# Nanobody variants against UDP-glucose 4-epimerase

The target is UDP-glucose 4-epimerase from Bacteroidota.

Target sequence: MNQIKITALAKDVVRQLQNRHGRLMFHISGGCCDGTQPQCYELGEFRLGEVDIKLGDVCDCAIYTTNDQLAFWKDTELTLDVSPGKGGGFSLEAPLGVRFIMKSSKCALNS

Starting nanobody: QVQLVESGGGLVQPGRSLRLSCAASGYTVSTYSTAWYRQAPGKQRELVASIYRSGYTNYADSVKGRFTISRDNGKNTVYLQMNSLKPEDTAVYYCNVWAGGYWGQGTQVTVSS

Predicted starting complex, target first:
Amino acid sequence: MNQIKITALAKDVVRQLQNRHGRLMFHISGGCCDGTQPQCYELGEFRLGEVDIKLGDVCDCAIYTTNDQLAFWKDTELTLDVSPGKGGGFSLEAPLGVRFIMKSSKCALNS
Amino acid sequence: QVQLVESGGGLVQPGRSLRLSCAASGYTVSTYSTAWYRQAPGKQRELVASIYRSGYTNYADSVKGRFTISRDNGKNTVYLQMNSLKPEDTAVYYCNVWAGGYWGQGTQVTVSS
């Protein structure tokens, strides 16, 4: 399992969410370098299916992606970060006014 | 089989209240997060309120302080209490359960003089 890096700001958000909700998990079901937004759920709420593969861990929280997305992430350095603006849907960080983002070292080629 | 049935919509005057219900079957509402969305004609669907499995809630800024999401585990139902209704609240309201991507059929709310 690859250890996924995390920024200080994202770590603070994860700690707040752990205090509110208990154990957490993340899931990445799509996107590309510019638009990838992991969704944060309480552990056990996301029903993992056969297409879901564990990508790694961050702050003792498992991160999953789909098997067709695994090739995009498998051999790159990943960092979990946050940005301003509410996360979508059911993602737990939304009430905090931020959203999680996944940064990849290889996706910086055009910026 | 998971089913979600919205009810409680109607035509009301501005300033009045409505309570929407999302009755669930095929699962237990305390196990998953539930959200209310709305869609007005010609507009994109927008999140109105959500209640997480932990009981924490989230509200769109446009409804914060006026709407309250809640759930009743005994009745397996999630509610949206809508107070101080305004014409801009006019929309079809949908409940959604994130797990499995299930949506109800929607209930129309119209706020008009």

Every structure and change in binding described here comes from computation, not measurement.

## Ser54His

Ser54His, in the binder's CDR2, is predicted to bind far worse than the starting design, which remains the incumbent. Serine rests against target His21 and hydrogen-bonds to it, while its backbone bonds to target Glu42. The variant has no reliable pose, perhaps because an imidazole ring is too bulky here.

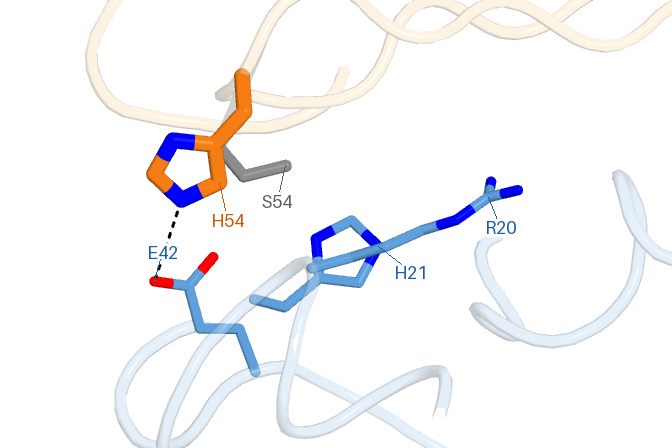
Ser54His beside target Arg20, His21 and Glu42, with the old side chain gray, the new one orange and the target blue. Dashes in these pictures mark polar contacts in a single prediction; only those that persist from model to model count as bonds in the text.

## Trp98Asn

Trp98Asn, in CDR3, greatly improves predicted binding and becomes the incumbent. Tryptophan lies against target Tyr41, Glu45, Phe46 and Phe90. Asparagine keeps only Glu45 and Phe90 but adds a hydrogen bond to Glu45, while binder Arg53 loses its bond to the target Leu43 backbone. A compact amide seems to suit this acidic neighbor better than a large ring.

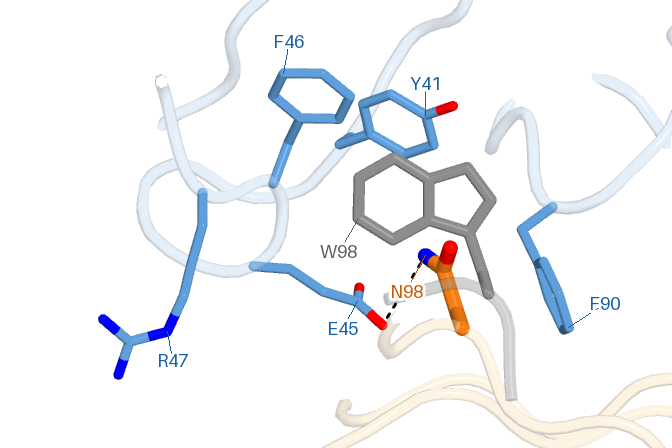
Trp98Asn among target Tyr41, Glu45, Phe46 and Phe90.

## Thr31Ser + Thr34Ser + Ala99Leu

This variant is predicted to bind more tightly, and all three mutations carry forward. In CDR1, Ser31 now grazes target Glu45, and position 34 still only brushes target Phe90. In CDR3, Leu99 reaches target Arg47, where alanine had no steady partner. Binder Arg53 gains a hydrogen bond to the target Gly44 backbone and binder Tyr56 to target Arg20, while binder Tyr52 loses its bond to the target Ser91 backbone. Leucine's added packing may help, but no variant isolates it.

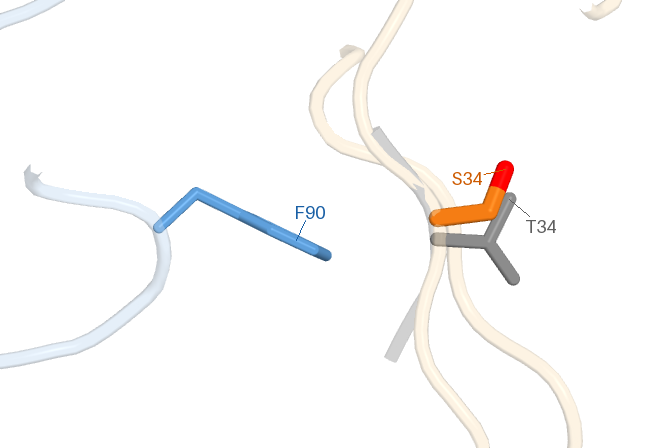
Thr34Ser near target Phe90.

## Tyr32Phe + Ser34His + Tyr52Met

This combination scores far below the incumbent and cannot be placed confidently. Phe32 lacks the hydroxyl that probably makes Tyr32's hydrogen bond to target Arg47, and His34 adds bulk near target Phe90. Met52 removes the CDR2 ring that sits against target His21, Phe90, Leu92 and Pro95. Any of these could be responsible.

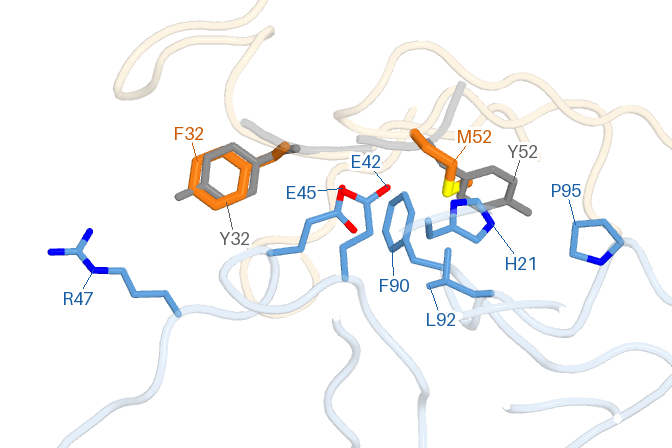
Tyr52Met and Tyr32Phe with target His21, Arg47, Phe90, Leu92 and Pro95.

## Ser33Asp + Tyr52Trp + Ser54Met

Predicted binding is sharply reduced, with no dependable pose. Binder Ser33, in CDR1, hydrogen-bonds to target Glu45 through both side chain and backbone, so aspartate would bring like charges together. The other mutations enlarge residues already touching target His21. Repulsion and crowding are both plausible.

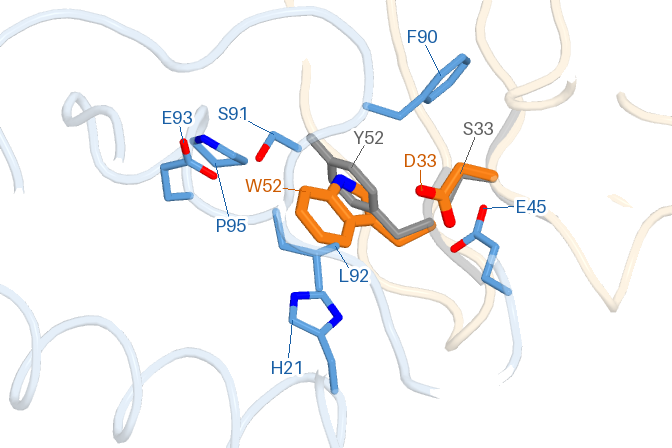
Tyr52Trp and Ser33Asp overlaid on the earlier pose, near target His21, Glu45 and Phe90.

## Tyr52Val

Tyr52Val alone is predicted to bind much more weakly, and its placement is uncertain. Valine is hydrophobic but short and branched, so it probably cannot span target His21, Phe90, Leu92 and Pro95 as the flat ring does.

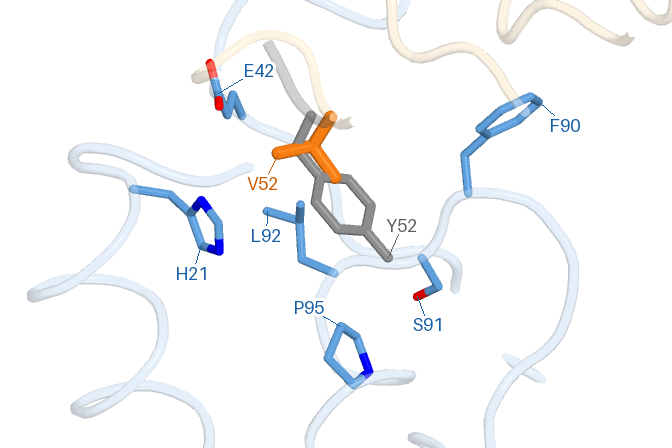
Tyr52Val with target His21, Phe90, Leu92 and Pro95.

## Asn98Tyr

Asn98Tyr scores far below the incumbent. Tyrosine recovers tryptophan's packing against target Tyr41 and Phe46 and hydrogen-bonds to Tyr41, but gives up the bond to target Glu45. Hydrogen bonds also rearrange in CDR2, where Arg53 and Tyr56 lose theirs and Tyr52 and Asn58 gain others. Both aromatics fare much worse than asparagine, suggesting that a small partner for Glu45 matters more than broad contact.

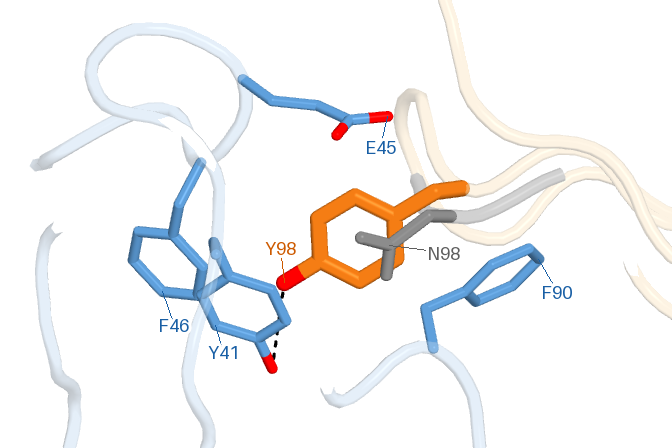
Asn98Tyr against target Tyr41, Glu45, Phe46 and Phe90.

## Ser31Gly + Arg53Asn + Tyr56His

By the model, this variant is far less likely to bind, and no clear pose emerges. Binder Ser31 makes little contact, but in CDR2 Arg53 lies along target Glu42 and Glu45, and Tyr56 covers target Arg20, His21 and Pro95. Losing a positive charge beside the glutamates may hurt, as may shrinking the ring.

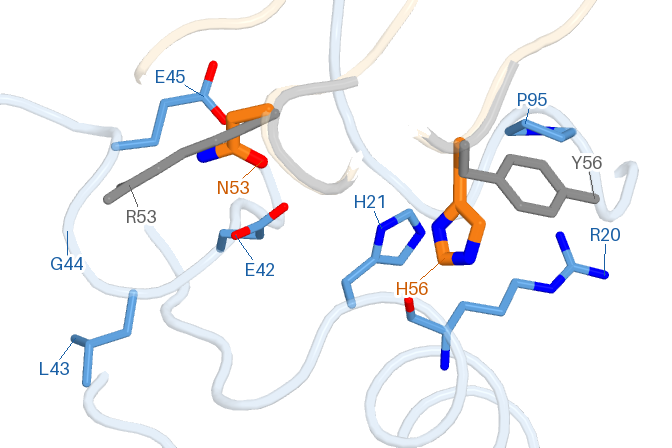
Arg53Asn and Tyr56His overlaid on the earlier pose, with target Arg20, His21, Glu42 and Glu45.

## Tyr52Phe

Tyr52Phe leaves predicted binding essentially unchanged, and the incumbent keeps tyrosine. Phenylalanine meets the same target residues, His21, Phe90, Leu92 and Pro95, although binder Tyr56 loses its hydrogen bond to target Arg20. Position 52 appears to need the ring more than the hydroxyl.

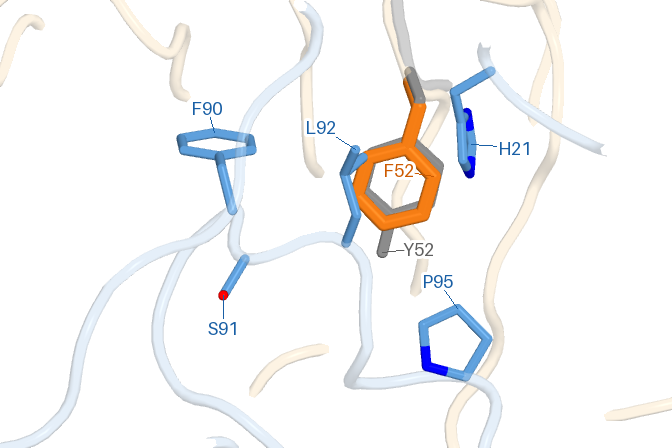
Tyr52Phe against target His21, Phe90, Leu92 and Pro95.

## Tyr32Arg + Arg53Leu + Ser54Pro

This variant is predicted to bind far worse, and it docks differently. Leu53 lies against target Leu96 and Gly97, bonding backbone to backbone with Leu96, while Arg32 and Pro54 only skim target Pro84 and Pro95, respectively. Proline has neither serine's hydroxyl nor its backbone NH, which, along with the lost charge at 53, may undermine the earlier pose.

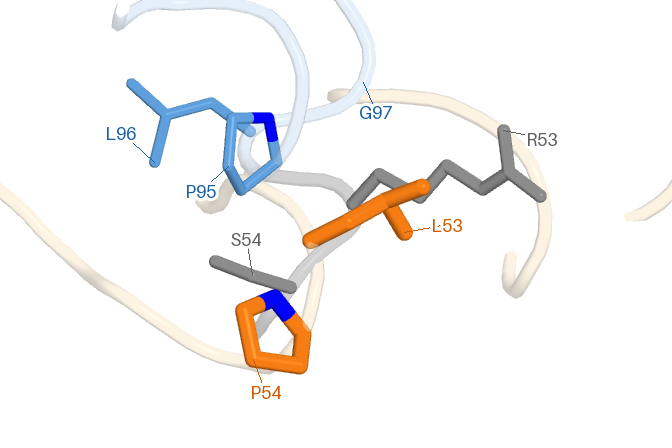
Arg53Leu and Ser54Pro near target Pro95, Leu96 and Gly97, with the old binder overlaid on the new pose.

## Tyr56Asp

Tyr56Asp reduces predicted binding. Aspartate forms a salt bridge with target Arg20 and still touches target His21, but no longer reaches target Pro95. Among other shifts, binder Tyr52 loses contact with His21. The charge pair apparently does not make up for the ring's packing.

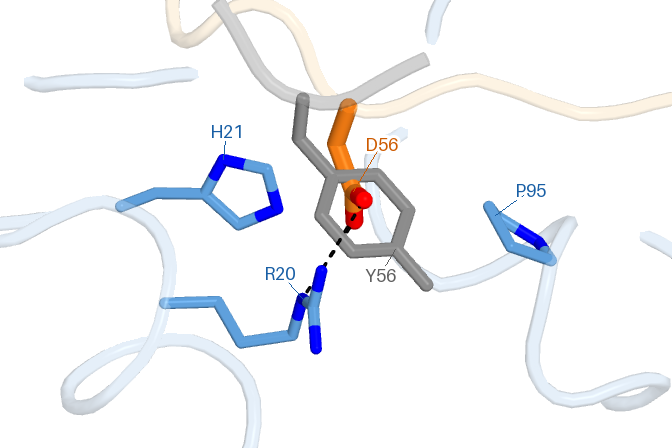
Tyr56Asp beside target Arg20, His21 and Pro95.

## Tyr52Leu

Tyr52Leu scores far below the incumbent and has no trustworthy pose. Leucine reaches farther than valine, yet it too fails to replace the ring against target His21, Phe90, Leu92 and Pro95. Hydrophobicity without a flat face seems insufficient.

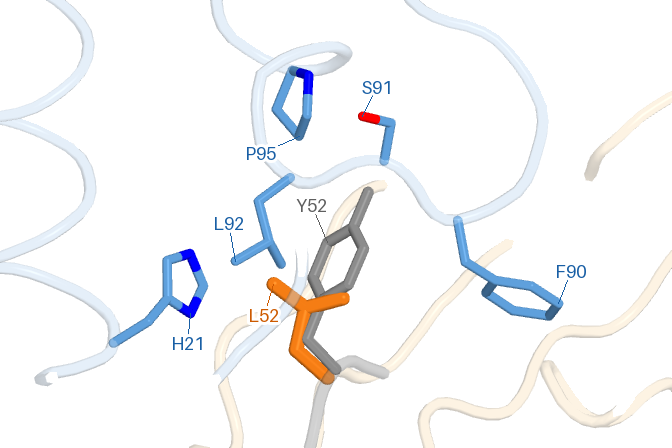
Tyr52Leu overlaid on the earlier pose, with target His21, Phe90, Leu92 and Pro95.

## Ser54Gly

Ser54Gly is predicted to bind more weakly. Glycine preserves the backbone bond to target Glu42 but loses the hydrogen bond and packing with target His21, which also parts from binder Tyr52. Taken with Ser54His, this suggests that the site rewards a small residue bearing a hydroxyl.

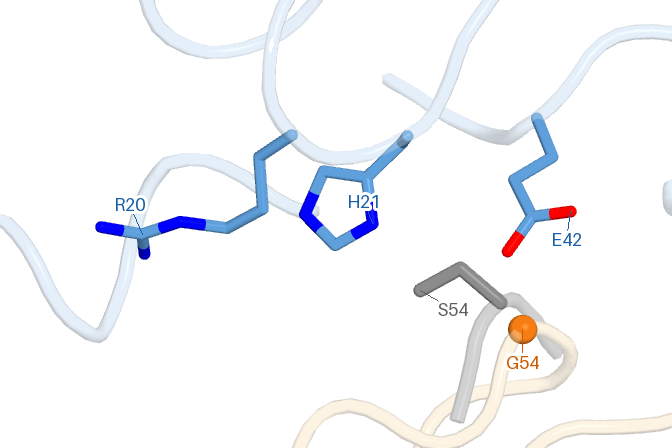
Ser54Gly beside target Arg20, His21 and Glu42.

## Thr57Ile

Thr57Ile, in CDR2, is predicted to bind better and becomes the incumbent. Neither residue steadily touches the target, so the contacts do not explain the gain.

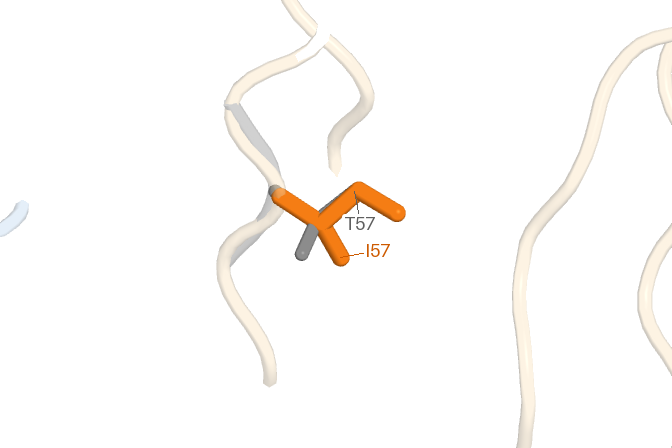
Thr57Ile, with no target residue close enough to draw.

## Ser31Leu

Ser31Leu scores about level with the incumbent, so serine stays. Either side chain only brushes target Glu45, consistent with a tolerant position at the edge of the interface.

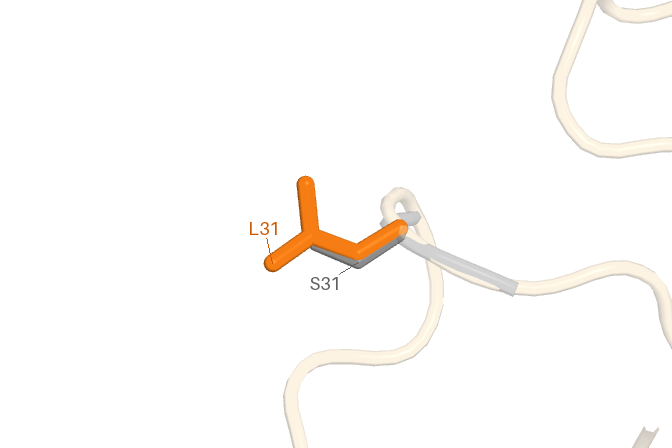
Ser31Leu, with no target residue within drawing range.

## Tyr52Leu + Ser54Asp + Tyr56Phe

Predicted binding falls steeply, and the pose is unresolved. Tyr52Leu was already very costly alone and may be enough to explain this. Asp54 would also put a negative charge near target Glu42, and Phe56 lacks a hydroxyl to offer target Arg20.

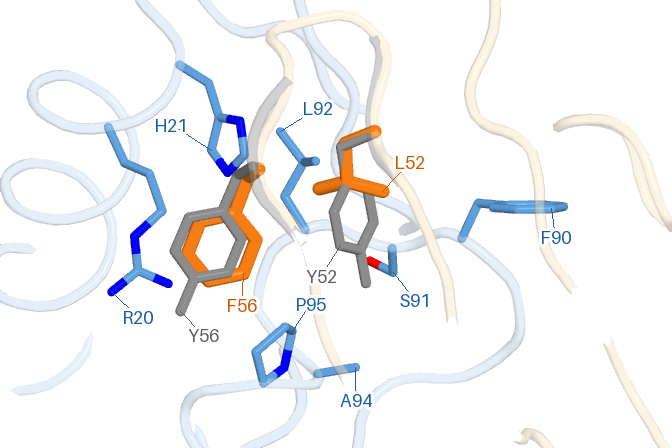
Tyr52Leu and Tyr56Phe overlaid on the earlier pose, with target Arg20, His21, Leu92 and Pro95.

## Tyr52Arg + Arg53Asn + Tyr56Ser

The model finds this variant far less likely to bind and gives it no firm placement. The binder loses the rings that meet target His21, along with the long cationic side chain beside target Glu42 and Glu45. Their separate costs are unknown.

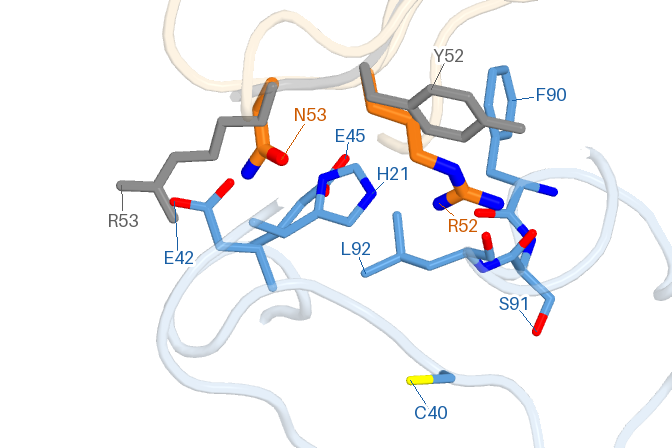
Tyr52Arg and Arg53Asn overlaid on the earlier pose, with target His21, Glu42, Glu45 and Leu92.

## Ser31Arg + Arg53Asn + Ser54Leu

This variant is predicted to bind far worse and lacks a convincing pose. Arg31 alters a peripheral site, Asn53 removes the charge beside the target's glutamates, and Leu54 trades the hydroxyl facing target His21 for bulk. The CDR2 mutations are the likelier causes, though neither is tested alone.

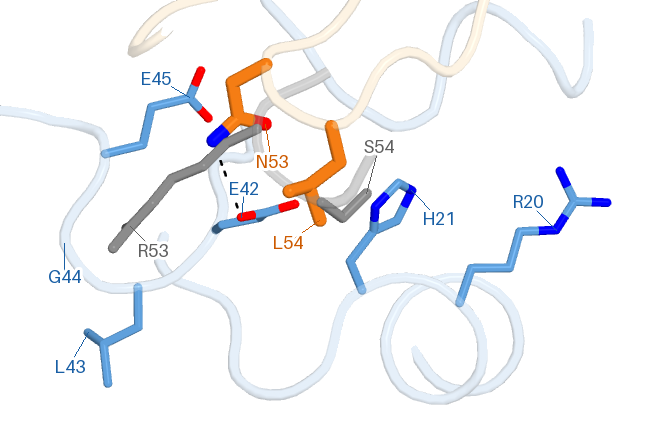
Arg53Asn and Ser54Leu near target His21, Glu42 and Glu45.

## What this target wants from a binder

The best design carries Thr31Ser + Thr34Ser + Thr57Ile + Trp98Asn + Ala99Leu. It is predicted to bind far better than the start, with a confidently modelled interface.

Final sequence: QVQLVESGGGLVQPGRSLRLSCAASGYTVSSYSSAWYRQAPGKQRELVASIYRSGYINYADSVKGRFTISRDNGKNTVYLQMNSLKPEDTAVYYCNVNLGGYWGQGTQVTVSS

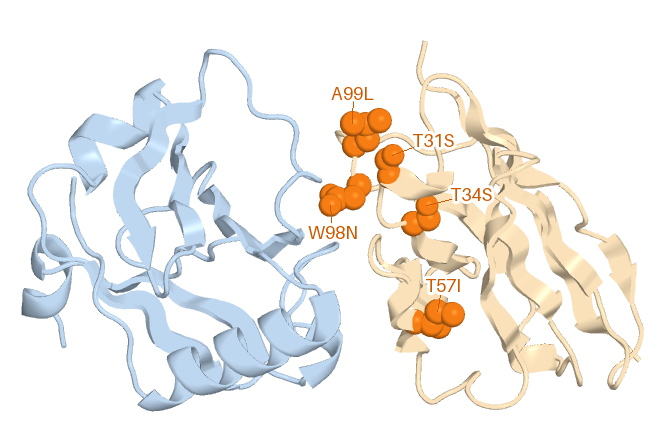
The final complex, with the target pale blue, the binder pale orange and side chains that differ from the start as orange spheres.

The predictions favor small polar partners for target Glu45: binder Asn98, the clearest single gain, and probably Ser33. Both also meet target Phe90, as do binder Ala35 and Asn96.

In CDR2, they favor tyrosine or phenylalanine at 52 against target His21, Leu92 and Pro95, serine at 54 to link target His21 and Glu42, and tyrosine over aspartate at 56 against target Arg20 and His21. Binder Arg53 seems well matched to the target's glutamates, although it is only mutated in combinations. Isoleucine is preferred to threonine at 57 without steady contact, Leu99 comes from a favorable group of mutations, and position 31 accepts serine or leucine.

By these predictions, a binder should avoid large aromatics at 98, aliphatic side chains at 52, and either added bulk or loss of the hydroxyl at 54. Broader packing or a new salt bridge does not by itself improve predicted binding when it displaces a better-fitting interaction.